Recognition of a bacterial DUF3630 family protein by an antibody Fv

A tryptophan on a β-strand of the target, a DUF3630 family protein, offers its broad indole ring to the antibody's heavy-chain loops. Around it lie other aromatic residues and charges of both signs. The structures and binding effects described here come from computation, and experiments might disagree with them.

Target sequence: MGVDHSQSIYLPMSYELVDEVLESWCSAHQLQVSTEYKGEPVRSIQIVGARHSKIQIWVDPVSPAGIVSVHLWDYHSQRKEFSGPVDDLNTLLEEAYQLATKWLDRPKGNR

Starting Fv: VH: EVQLVESGGGLVQPGGSLRLSCAASGFTSSDSFTHWVRQAPGKGLEWVASINLDDGDTSYADSVKGRFTISADTSKNTAYLQMNSLRAEDTAVYYCARFPVGGGAPAGPFLNYWGQGTLVTVSS VL: DIQMTQSPSSLSASVGDRVTITCRASQSVRSFLAWYQQKPGKAPKLLIYSASILQSGVPSRFSGSRSGTDFTLTISSLQPEDFATYYCQQFVTVVYTFGQGTKVEIK

Structure prediction before any mutation:
Amino acid sequence: MGVDHSQSIYLPMSYELVDEVLESWCSAHQLQVSTEYKGEPVRSIQIVGARHSKIQIWVDPVSPAGIVSVHLWDYHSQRKEFSGPVDDLNTLLEEAYQLATKWLDRPKGNR
Amino acid sequence: EVQLVESGGGLVQPGGSLRLSCAASGFTSSDSFTHWVRQAPGKGLEWVASINLDDGDTSYADSVKGRFTISADTSKNTAYLQMNSLRAEDTAVYYCARFPVGGGAPAGPFLNYWGQGTLVTVSS
Amino acid sequence: DIQMTQSPSSLSASVGDRVTITCRASQSVRSFLAWYQQKPGKAPKLLIYSASILQSGVPSRFSGSRSGTDFTLTISSLQPEDFATYYCQQFVTVVYTFGQGTKVEIK
């Protein structure tokens, strides 16, 4: 069952359209993705910096409109969202990763 | 099985002190956030305080700053809320709520694990 | 601080009705908004996170949407077990702020 690229259609709220891209992207960056926590499905990545700072990247299920969101959080006050059509997921992940590497270099007091 | 159990509530006079505990089980590590959220009788939810268990960083609602202190003992998987200089308006059910952090954590700082609450009554 | 204003503060509806609850933020919270359900005598339960994503185990009759700083929780066909108070909550900052709540009563 394929999606008709010429029309807007309802997509299931799921990770089905995310997982191949996410797995390849994580492998390329030597990152591990968590897909389950206490029986709940998630797509969550933790990046630990040299000074023990931590950054979470997580990906929501694709919305019914075909939009995916990639979220960045420093476990403190800084948050960022990168959203777009699911076909752009790899670009959204890369943007989040580039910002995450900048956040990992910050002194703790600038968070 | 994830479980949060609050304890330490009770009747106290204005100006008094009380210490609440939130015992957690079923979490994979102590590096999560613990929040206290209170609800006065017949009223809505009010966030009170949070602690990042990874680095001990804390935050407080303005209504409790200087009077309440959140802390944790990660070896006991327990968070605490020390409440001093209590006022009648602090009367509420106090919930602890957590989200885990780390590689397996659910997305974001939303409150998906809650205890059943402990009642604090501040009355002369 | 970010203020969250819910409307209405209460409503009465019949089983099968479509129910809409609105939450407005005083400044942008992006999609960092959650909805909670609380039944009398119980702790709140997370329904929706990231404005529109259903928490696992939540019935599909619940949905969330965002338009700018306005957020909507919709129950497409109200059931007797949906009698509860509903809260929105922003989590864009470490000072977490809840809306004042919307009580849904079944006629």
């Amino acid at each position: 069952m394929g999606v008709d690229h010429s029309q807007s259609i309802y997509l299931p709220m799921s990770y089905e359209l995310v997982d191949e891209v996410l797995e390849s992207w994580c492998s390329a960056h030597q990152l591990q993705v968590s897909t389950e926590y206490k029986g709940e499905p998630v797509r969550s990545i933790q990046i630990v910096g040299a000074r023990h700072s931590k950054i979470q990247i997580w990906v929501d299920p694709v919305s019914p409109a075909g939009i995916v969101s990639v979220h960045l959080w420093d476990y403190h006050s800084q948050r960022k969202e990168f959203s777009g059509p699911v076909d752009d997921l790899n670009t959204l992940l890369e943007e989040a990763y580039q910002l995450a590497t900048k956040w990992l270099d910050r002194p703790k007091g600038n968070r | 099985e994830v479980q949060l159990v609050e304890s330490g509530g009770g009747l106290v006079q204005p100006g008094g002190s009380l210490r609440l505990s939130c015992a957690a089980s079923g979490f994979t590590s102590s590096d999560s956030f613990t929040h206290w959220v209170r609800q006065a009788p017949g009223k809505g939810l009010e966030w009170v305080a949070s602690i990042n268990l990874d680095d001990g960083d804390t935050s407080y609602a303005d209504s409790v700053k200087g009077r309440f202190t959140i802390s944790a003992d990660t070896s006991k998987n327990t968070a605490y809320l020390q409440m001093n200089s209590l006022r009648a308006e602090d009367t509420a059910v106090y919930y602890c709520a957590r989200f885990p952090v780390g590689g397996g954590a659910p997305a974001g700082p939303f409150l998906n694990y809650w205890g059943q609450g402990t009642l604090v009554t501040v009355s002369s | 601080d970010i203020q969250m204003t819910q409307s209405p503060s209460s409503l009465s509806a019949s089983v099968g009705d479509r129910v809409t609850i609105t939450c407005r933020a005083s400044q942008s919270v992006r999609s960092f908004l959650a909805w909670y359900q609380q039944k009398p005598g119980k702790a709140p339960k997370l329904l929706i996170y990231s404005a529109s994503i259903l928490q696992s185990g939540v019935p599909s009759r619940f949905s969330g949407s965002r338009s700018g700083t306005d957020f909507t929780l919709t129950i497409s066909s109200l059931q007797p077990e949906d009698f509860a108070t509903y809260y929105c909550q922003q989590f864009v900052t470490v000072v977490y702020t809840f809306g004042q709540g919307t009580k849904v009563e079944i006629k």

Binder residues are marked HC (heavy chain) or LC (light chain) and numbered sequentially along each chain; unmarked residues belong to the target. The tryptophan is Trp73, met at the outset by HC Phe33, HC Phe99 and HC Pro109. Each mutant is compared with the parent sequence, the best design up to that point.

The HC Val101→His/LC Arg30→Glu mutant is predicted to bind more tightly than the parent sequence. In CDR-L1, the arginine sat near the like charge of Lys80. Glutamate forms a salt bridge there and hydrogen-bonds to the backbone of Glu81, despite that residue's own negative charge. HC His101 rests on Tyr75 as valine did, so charge reversal is the likelier cause, though it is not isolated. Both edits are kept.

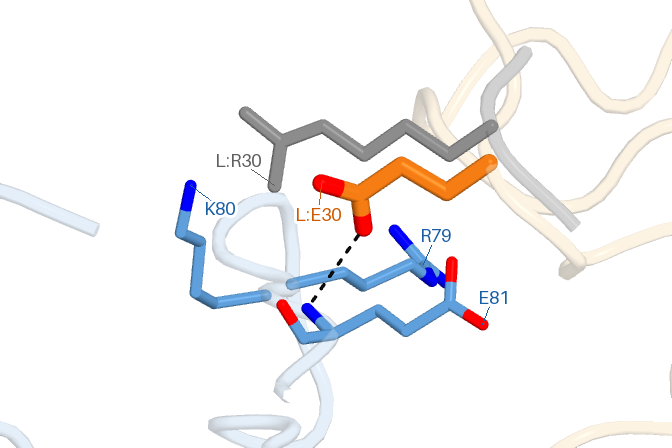
LC Arg30→Glu beside Arg79, Lys80 and Glu81, with the old side chain gray, the new one orange and target residues blue. Only one of the repeated predictions is pictured each time, with dashes for its possible hydrogen bonds; the text goes by what most predictions agree on, which may be fewer bonds.

The binder is next changed by HC Gly26→Ser/HC Phe99→Leu, and the predicted result is impaired binding. The CDR-H1 backbone loses its hydrogen bond to Lys38, while leucine in CDR-H3 fails to hold Trp73 as the phenyl ring did. LC Tyr96 also loses a hydrogen bond to Arg79. Either edit could be responsible, and both are dropped.

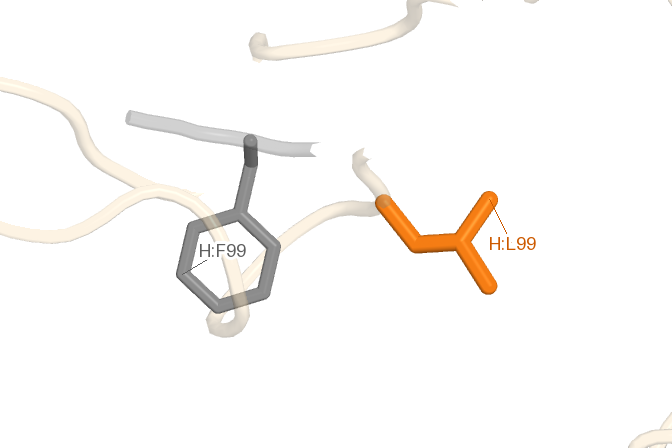
HC Phe99→Leu, with the old binder laid onto the new pose and no target residue near enough to draw.

Next to the parent sequence, the HC Gly102→Lys/HC Pro106→Met/HC Tyr113→Phe mutant is predicted to bind about equally well. Methionine and phenylalanine preserve the packing on Tyr37, and the backbone bond from HC 106 to Gln56 survives. Lysine finds no lasting partner where glycine grazed Gln46. The parent sequence stays.

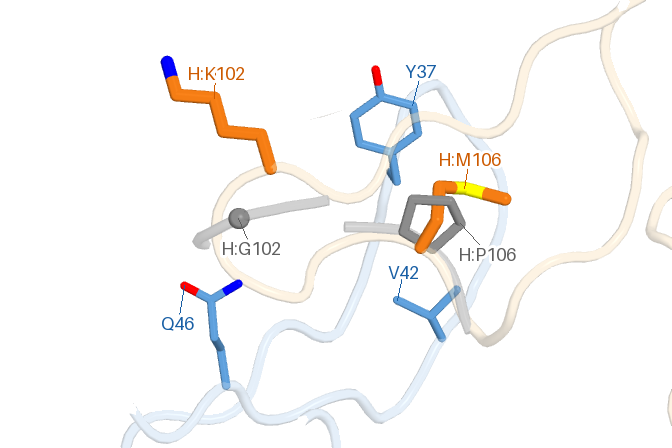
HC Pro106→Met and HC Gly102→Lys with Tyr37, Val42 and Gln46.

Against the parent sequence, HC Pro106→Thr likely ties on predicted binding. This CDR-H3 residue gives up packing on Tyr37 but adds a backbone hydrogen bond to Ser44 alongside that to Gln56. Elsewhere, HC Asp57 stops packing on His76. Gains and losses seem to cancel, and the edit is set aside.

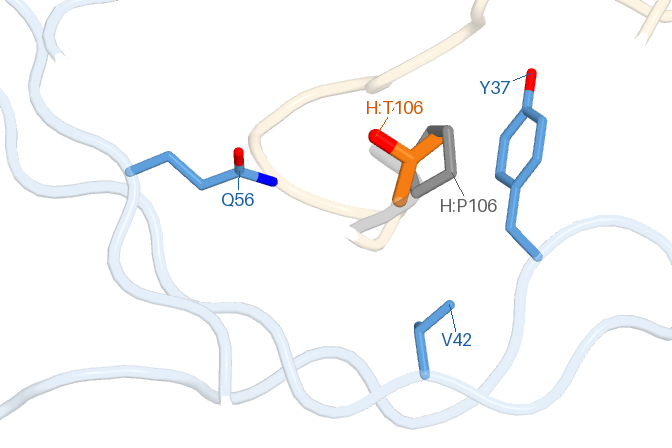
HC Pro106→Thr with Tyr37, Val42 and Gln56.

In silico, the affinity of the LC Ser31→Gly/LC Gln55→Tyr mutant improves over the parent sequence. Glycine sacrifices a side-chain hydrogen bond to Glu81 but retains the backbone one. In CDR-L2, tyrosine lays its ring against Glu40, which glutamine scarcely reached. HC Asp31 gains a hydrogen bond to Tyr37, and HC Pro109 shifts from Trp73 to Arg79. The pair is carried forward, with the credit undivided.

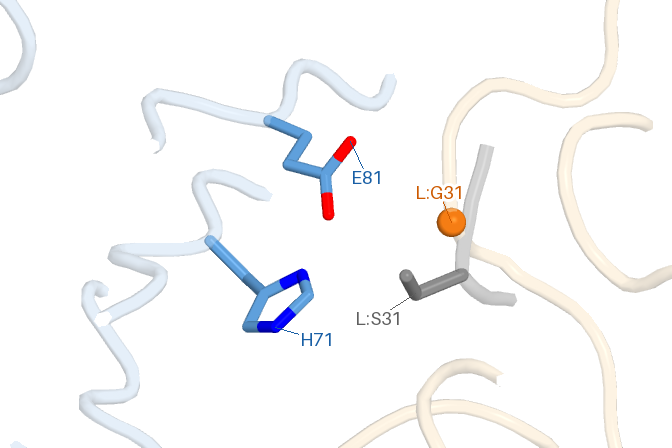
LC Ser31→Gly with His71 and Glu81.

The HC Phe27→Trp/LC Tyr55→Phe mutant is expected to bind less tightly than the parent sequence. The larger CDR-H1 ring reaches Lys38, and LC Phe55 still lies against Glu40. However, LC Ser56 loses its hydrogen bond to Glu40 and HC Pro109 leaves Arg79. The tyrosine hydroxyl may suit that acidic spot, or the tryptophan may disturb its own loop. Neither edit is retained.

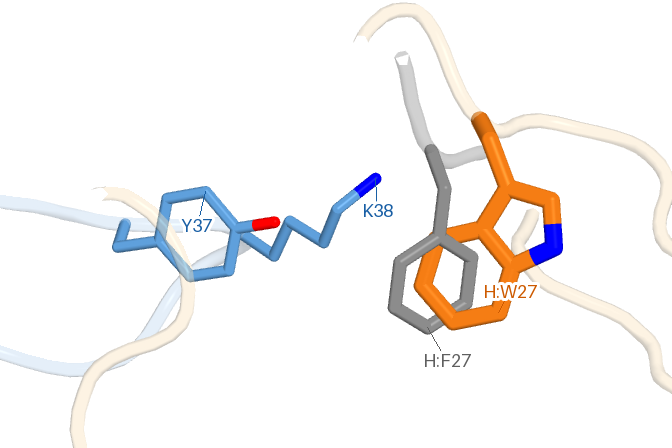
HC Phe27→Trp with Tyr37 and Lys38.

With HC Gly26→Asn/LC Tyr49→Phe, the modelled effect on binding is impairment. Asparagine loses the backbone bond to Lys38, and the framework phenylalanine loses tyrosine's faint contact with Trp58, Asp60 and Pro61. HC Val2 and HC Asp31 also release Lys38 and Tyr37, respectively. New contacts elsewhere apparently fail to compensate, and the parent sequence stands.

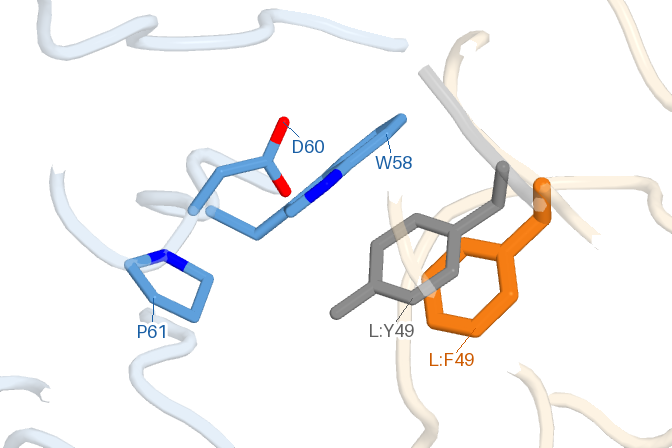
LC Tyr49→Phe with Trp58, Asp60 and Pro61.

Compared with the parent sequence, the HC Asp57→Glu/HC Pro106→Thr/LC Val29→Ile mutant is expected to bind better. Threonine again adds the backbone bond to Ser44, and HC Ala105 settles on Tyr37. Yet the CDR-H2 glutamate surrenders aspartate's hydrogen bond and packing with His76, and LC 29 has no stable target contact before or after. Since threonine alone was neutral earlier, the contacts leave the gain largely unexplained. All three edits are adopted.

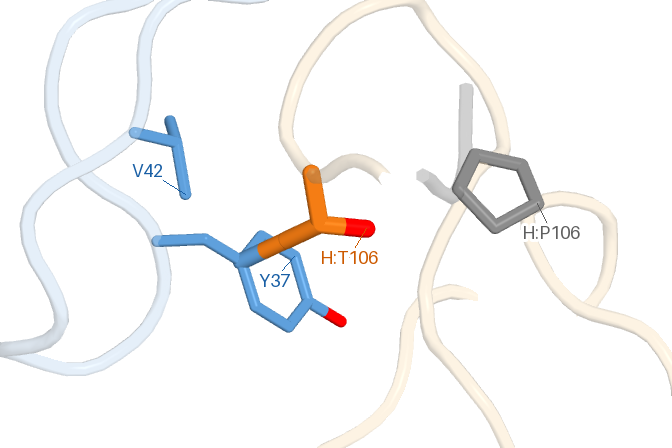
HC Pro106→Thr with Tyr37 and Val42, the old binder laid onto the new pose.

HC Ala105→Arg likely draws level with the parent sequence on computed binding. Alanine's contact with Tyr37 gives way to glancing contacts with Gln46 and Tyr75. This CDR-H3 position seems to have room for a long, charged side chain but no firm partner for it, and alanine remains.

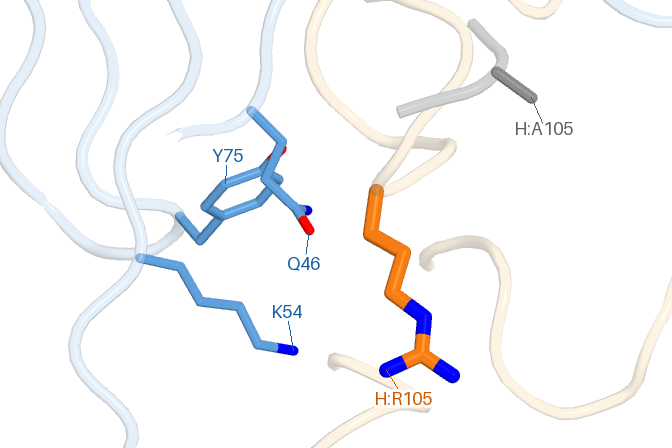
HC Ala105→Arg with Gln46, Lys54 and Tyr75, the old binder laid onto the new pose.

The computed affinity of the HC Phe33→Arg/HC Gly108→Asp mutant falls far below that of the parent sequence. The CDR-H1 phenylalanine lay against Trp73 and Tyr75, whereas arginine only brushes Tyr75. Aspartate loses glycine's light contact with Gln56 and Trp58, and HC Phe99 and HC His101 also part from their aromatic partners. Charged groups are costly to bury, which probably makes them poor matches for these rings. The mutant is discarded.

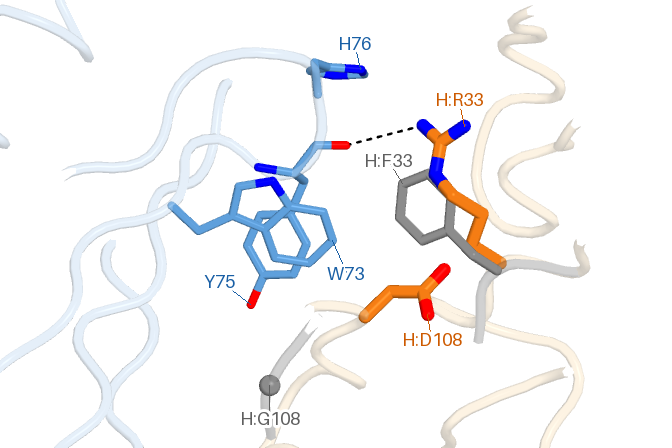
HC Gly108→Asp and HC Phe33→Arg with Trp73, Tyr75 and His76, the old binder laid onto the new pose.

The HC Gly104→His/LC Gly31→Arg mutant is predicted to bind far less tightly than the parent sequence. The glycines made backbone hydrogen bonds to Ser34 and Glu81, respectively. The mutant cannot be placed reliably on the target, so its contacts are unknown. Bulk at either close approach could prevent docking, and both glycines stay.

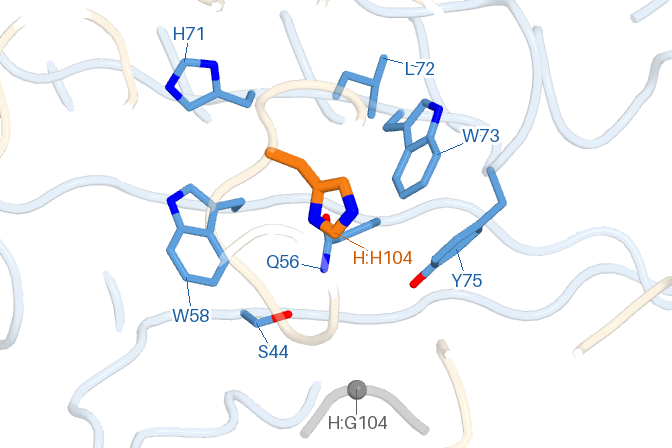
HC Gly104→His laid onto the earlier design's pose, with Ser44, Gln56, Trp58, His71, Trp73 and Tyr75 among the residues drawn.

The edits LC Phe32→Tyr/LC Tyr55→Arg bring a predicted weakening of binding. The CDR-L1 tyrosine keeps phenylalanine's packing, reaches Trp58, and hydrogen-bonds to His71 and the backbone of Lys80 and Glu81. Arginine, despite its complementary charge, hardly meets Glu40. Losing the ring at LC 55 may outweigh the new bonds, or those bonds may not repay the burial of a hydroxyl. Both edits are left behind.

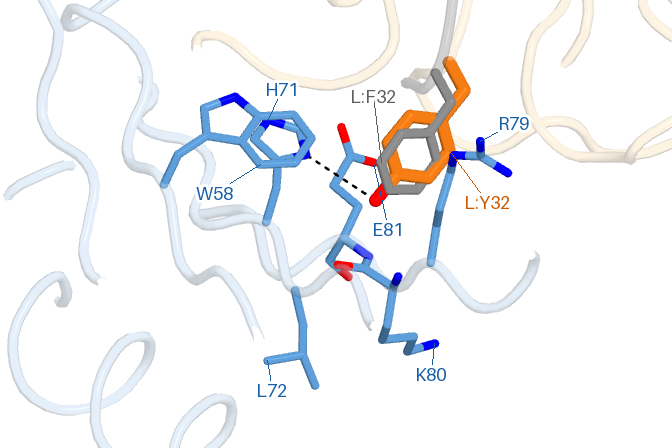
LC Phe32→Tyr with Trp58, His71, Leu72, Arg79, Lys80 and Glu81.

Next to the parent sequence, the HC Pro100→Glu/HC Ala105→Pro/HC Ala107→Asn mutant is modelled to bind worse. Glutamate adds a hydrogen bond to Tyr37 and a salt bridge to Lys38, and the new proline keeps alanine's packing on Tyr37. Asparagine bonds to Tyr15 and fits more closely against Val42 and Trp58. However, HC Asp54 loses its salt bridge to Lys54. That loss, or strain from relocating a proline within CDR-H3, may explain the decline. The parent sequence is unchanged.

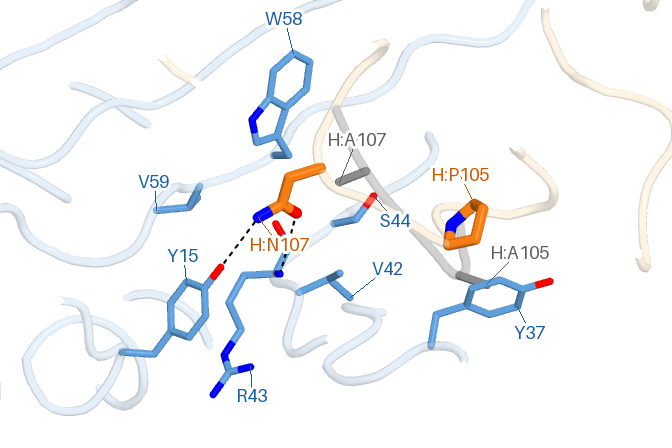
HC Ala107→Asn and HC Ala105→Pro with Tyr15, Tyr37, Val42, Ser44 and Trp58 among the residues drawn.

Against the parent sequence, HC Ala107→Leu makes little difference to predicted binding. Alanine skimmed Val42 and Trp58; leucine presses on Glu40 and Val42, and HC Pro109 returns to Trp73. The added contact brings no evident benefit, perhaps because it lies partly against a charged residue. The edit is not taken up.

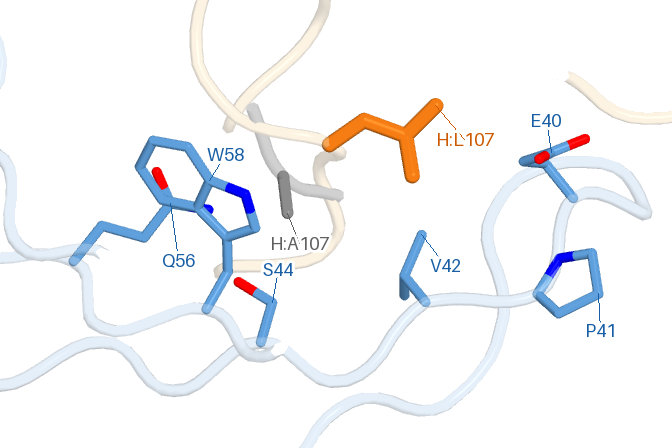
HC Ala107→Leu with Glu40, Pro41, Val42, Ser44, Gln56 and Trp58.

In silico, LC Val94→Ala raises affinity above that of the parent sequence. Either side chain at this CDR-L3 position touches Ser77. With alanine, LC Phe91 gains packing on Arg79 and HC Ala105 moves from Tyr37 to Gln46, while HC His101 leaves Tyr75 and LC Tyr96 loses its bond to Arg79. The smaller residue may let the loop seat more comfortably, though the contact changes are mixed. The edit is kept.

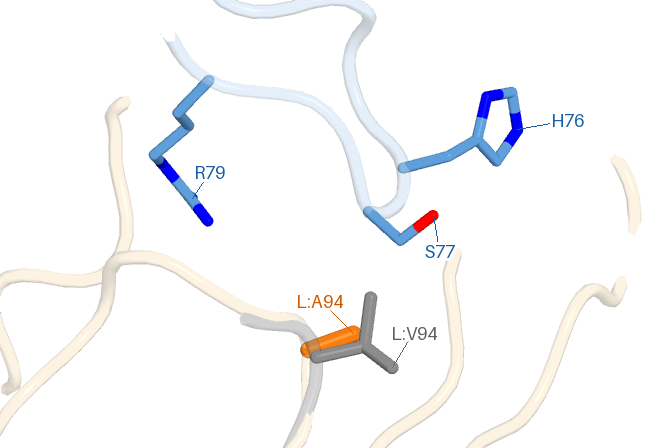
LC Val94→Ala with His76, Ser77 and Arg79.

Taken alone, HC Gly26→Val is expected to loosen binding relative to the parent sequence. Glycine now only grazes Lys38, and valine makes no lasting contact. Serine and asparagine here also appeared in mutants predicted to be weaker, suggesting that CDR-H1 needs a backbone conformation favored by glycine. Valine is rejected.

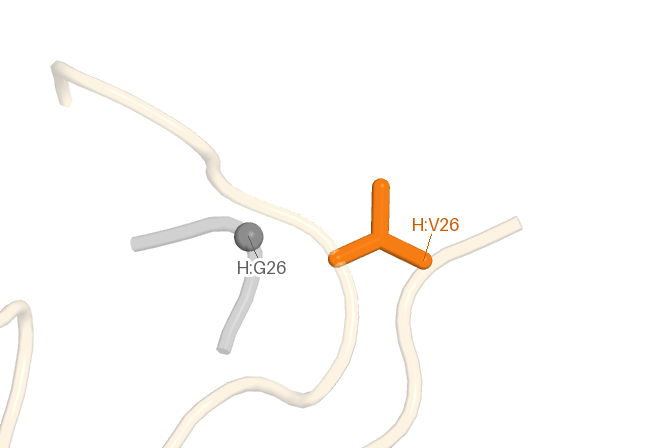
HC Gly26→Val, with no target residue near enough to draw.

The best design is therefore the LC Val94→Ala mutant, which also inherits HC Asp57→Glu/HC Val101→His/HC Pro106→Thr and LC Val29→Ile/LC Arg30→Glu/LC Ser31→Gly/LC Gln55→Tyr. It is predicted to bind far better than the starting Fv, through a confidently modelled interface.

Best design: VH: EVQLVESGGGLVQPGGSLRLSCAASGFTSSDSFTHWVRQAPGKGLEWVASINLDDGETSYADSVKGRFTISADTSKNTAYLQMNSLRAEDTAVYYCARFPHGGGATAGPFLNYWGQGTLVTVSS VL: DIQMTQSPSSLSASVGDRVTITCRASQSIEGFLAWYQQKPGKAPKLLIYSASILYSGVPSRFSGSRSGTDFTLTISSLQPEDFATYYCQQFVTAVYTFGQGTKVEIK

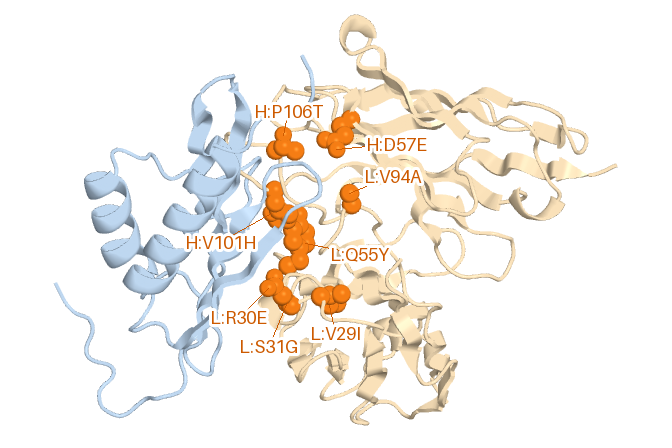
The whole final complex, with the target pale blue, the binder pale orange and the side chains that differ from the start as orange spheres.

The predictions favor aromatic residues against this target's rings: HC Phe33 on Trp73 and Tyr75, HC Phe110 on Trp58, and LC Phe32 across His71 and the strand from Arg79 to Glu81. Along that strand they favor an acid at LC 30 for Lys80, backbone hydrogen bonds from LC Gly31 and LC Phe91, and LC Arg66 paired with Glu81. HC Asp54 supplies an acid for Lys54, LC Ile53 covers Met13 and Pro61, and LC Ser50 and LC Ser56 offer hydroxyls to Asp60 and Glu40.

They also favor glycine at HC 26, a small residue at LC 94 and, less certainly, tyrosine at LC 55 and phenylalanine at HC 99. Extra bulk at HC 105 or HC 107 offers no predicted advantage. The changes most worth avoiding, each seen only as a pair, are charges at HC 33 and HC 108 and large side chains at HC 104 and LC 31.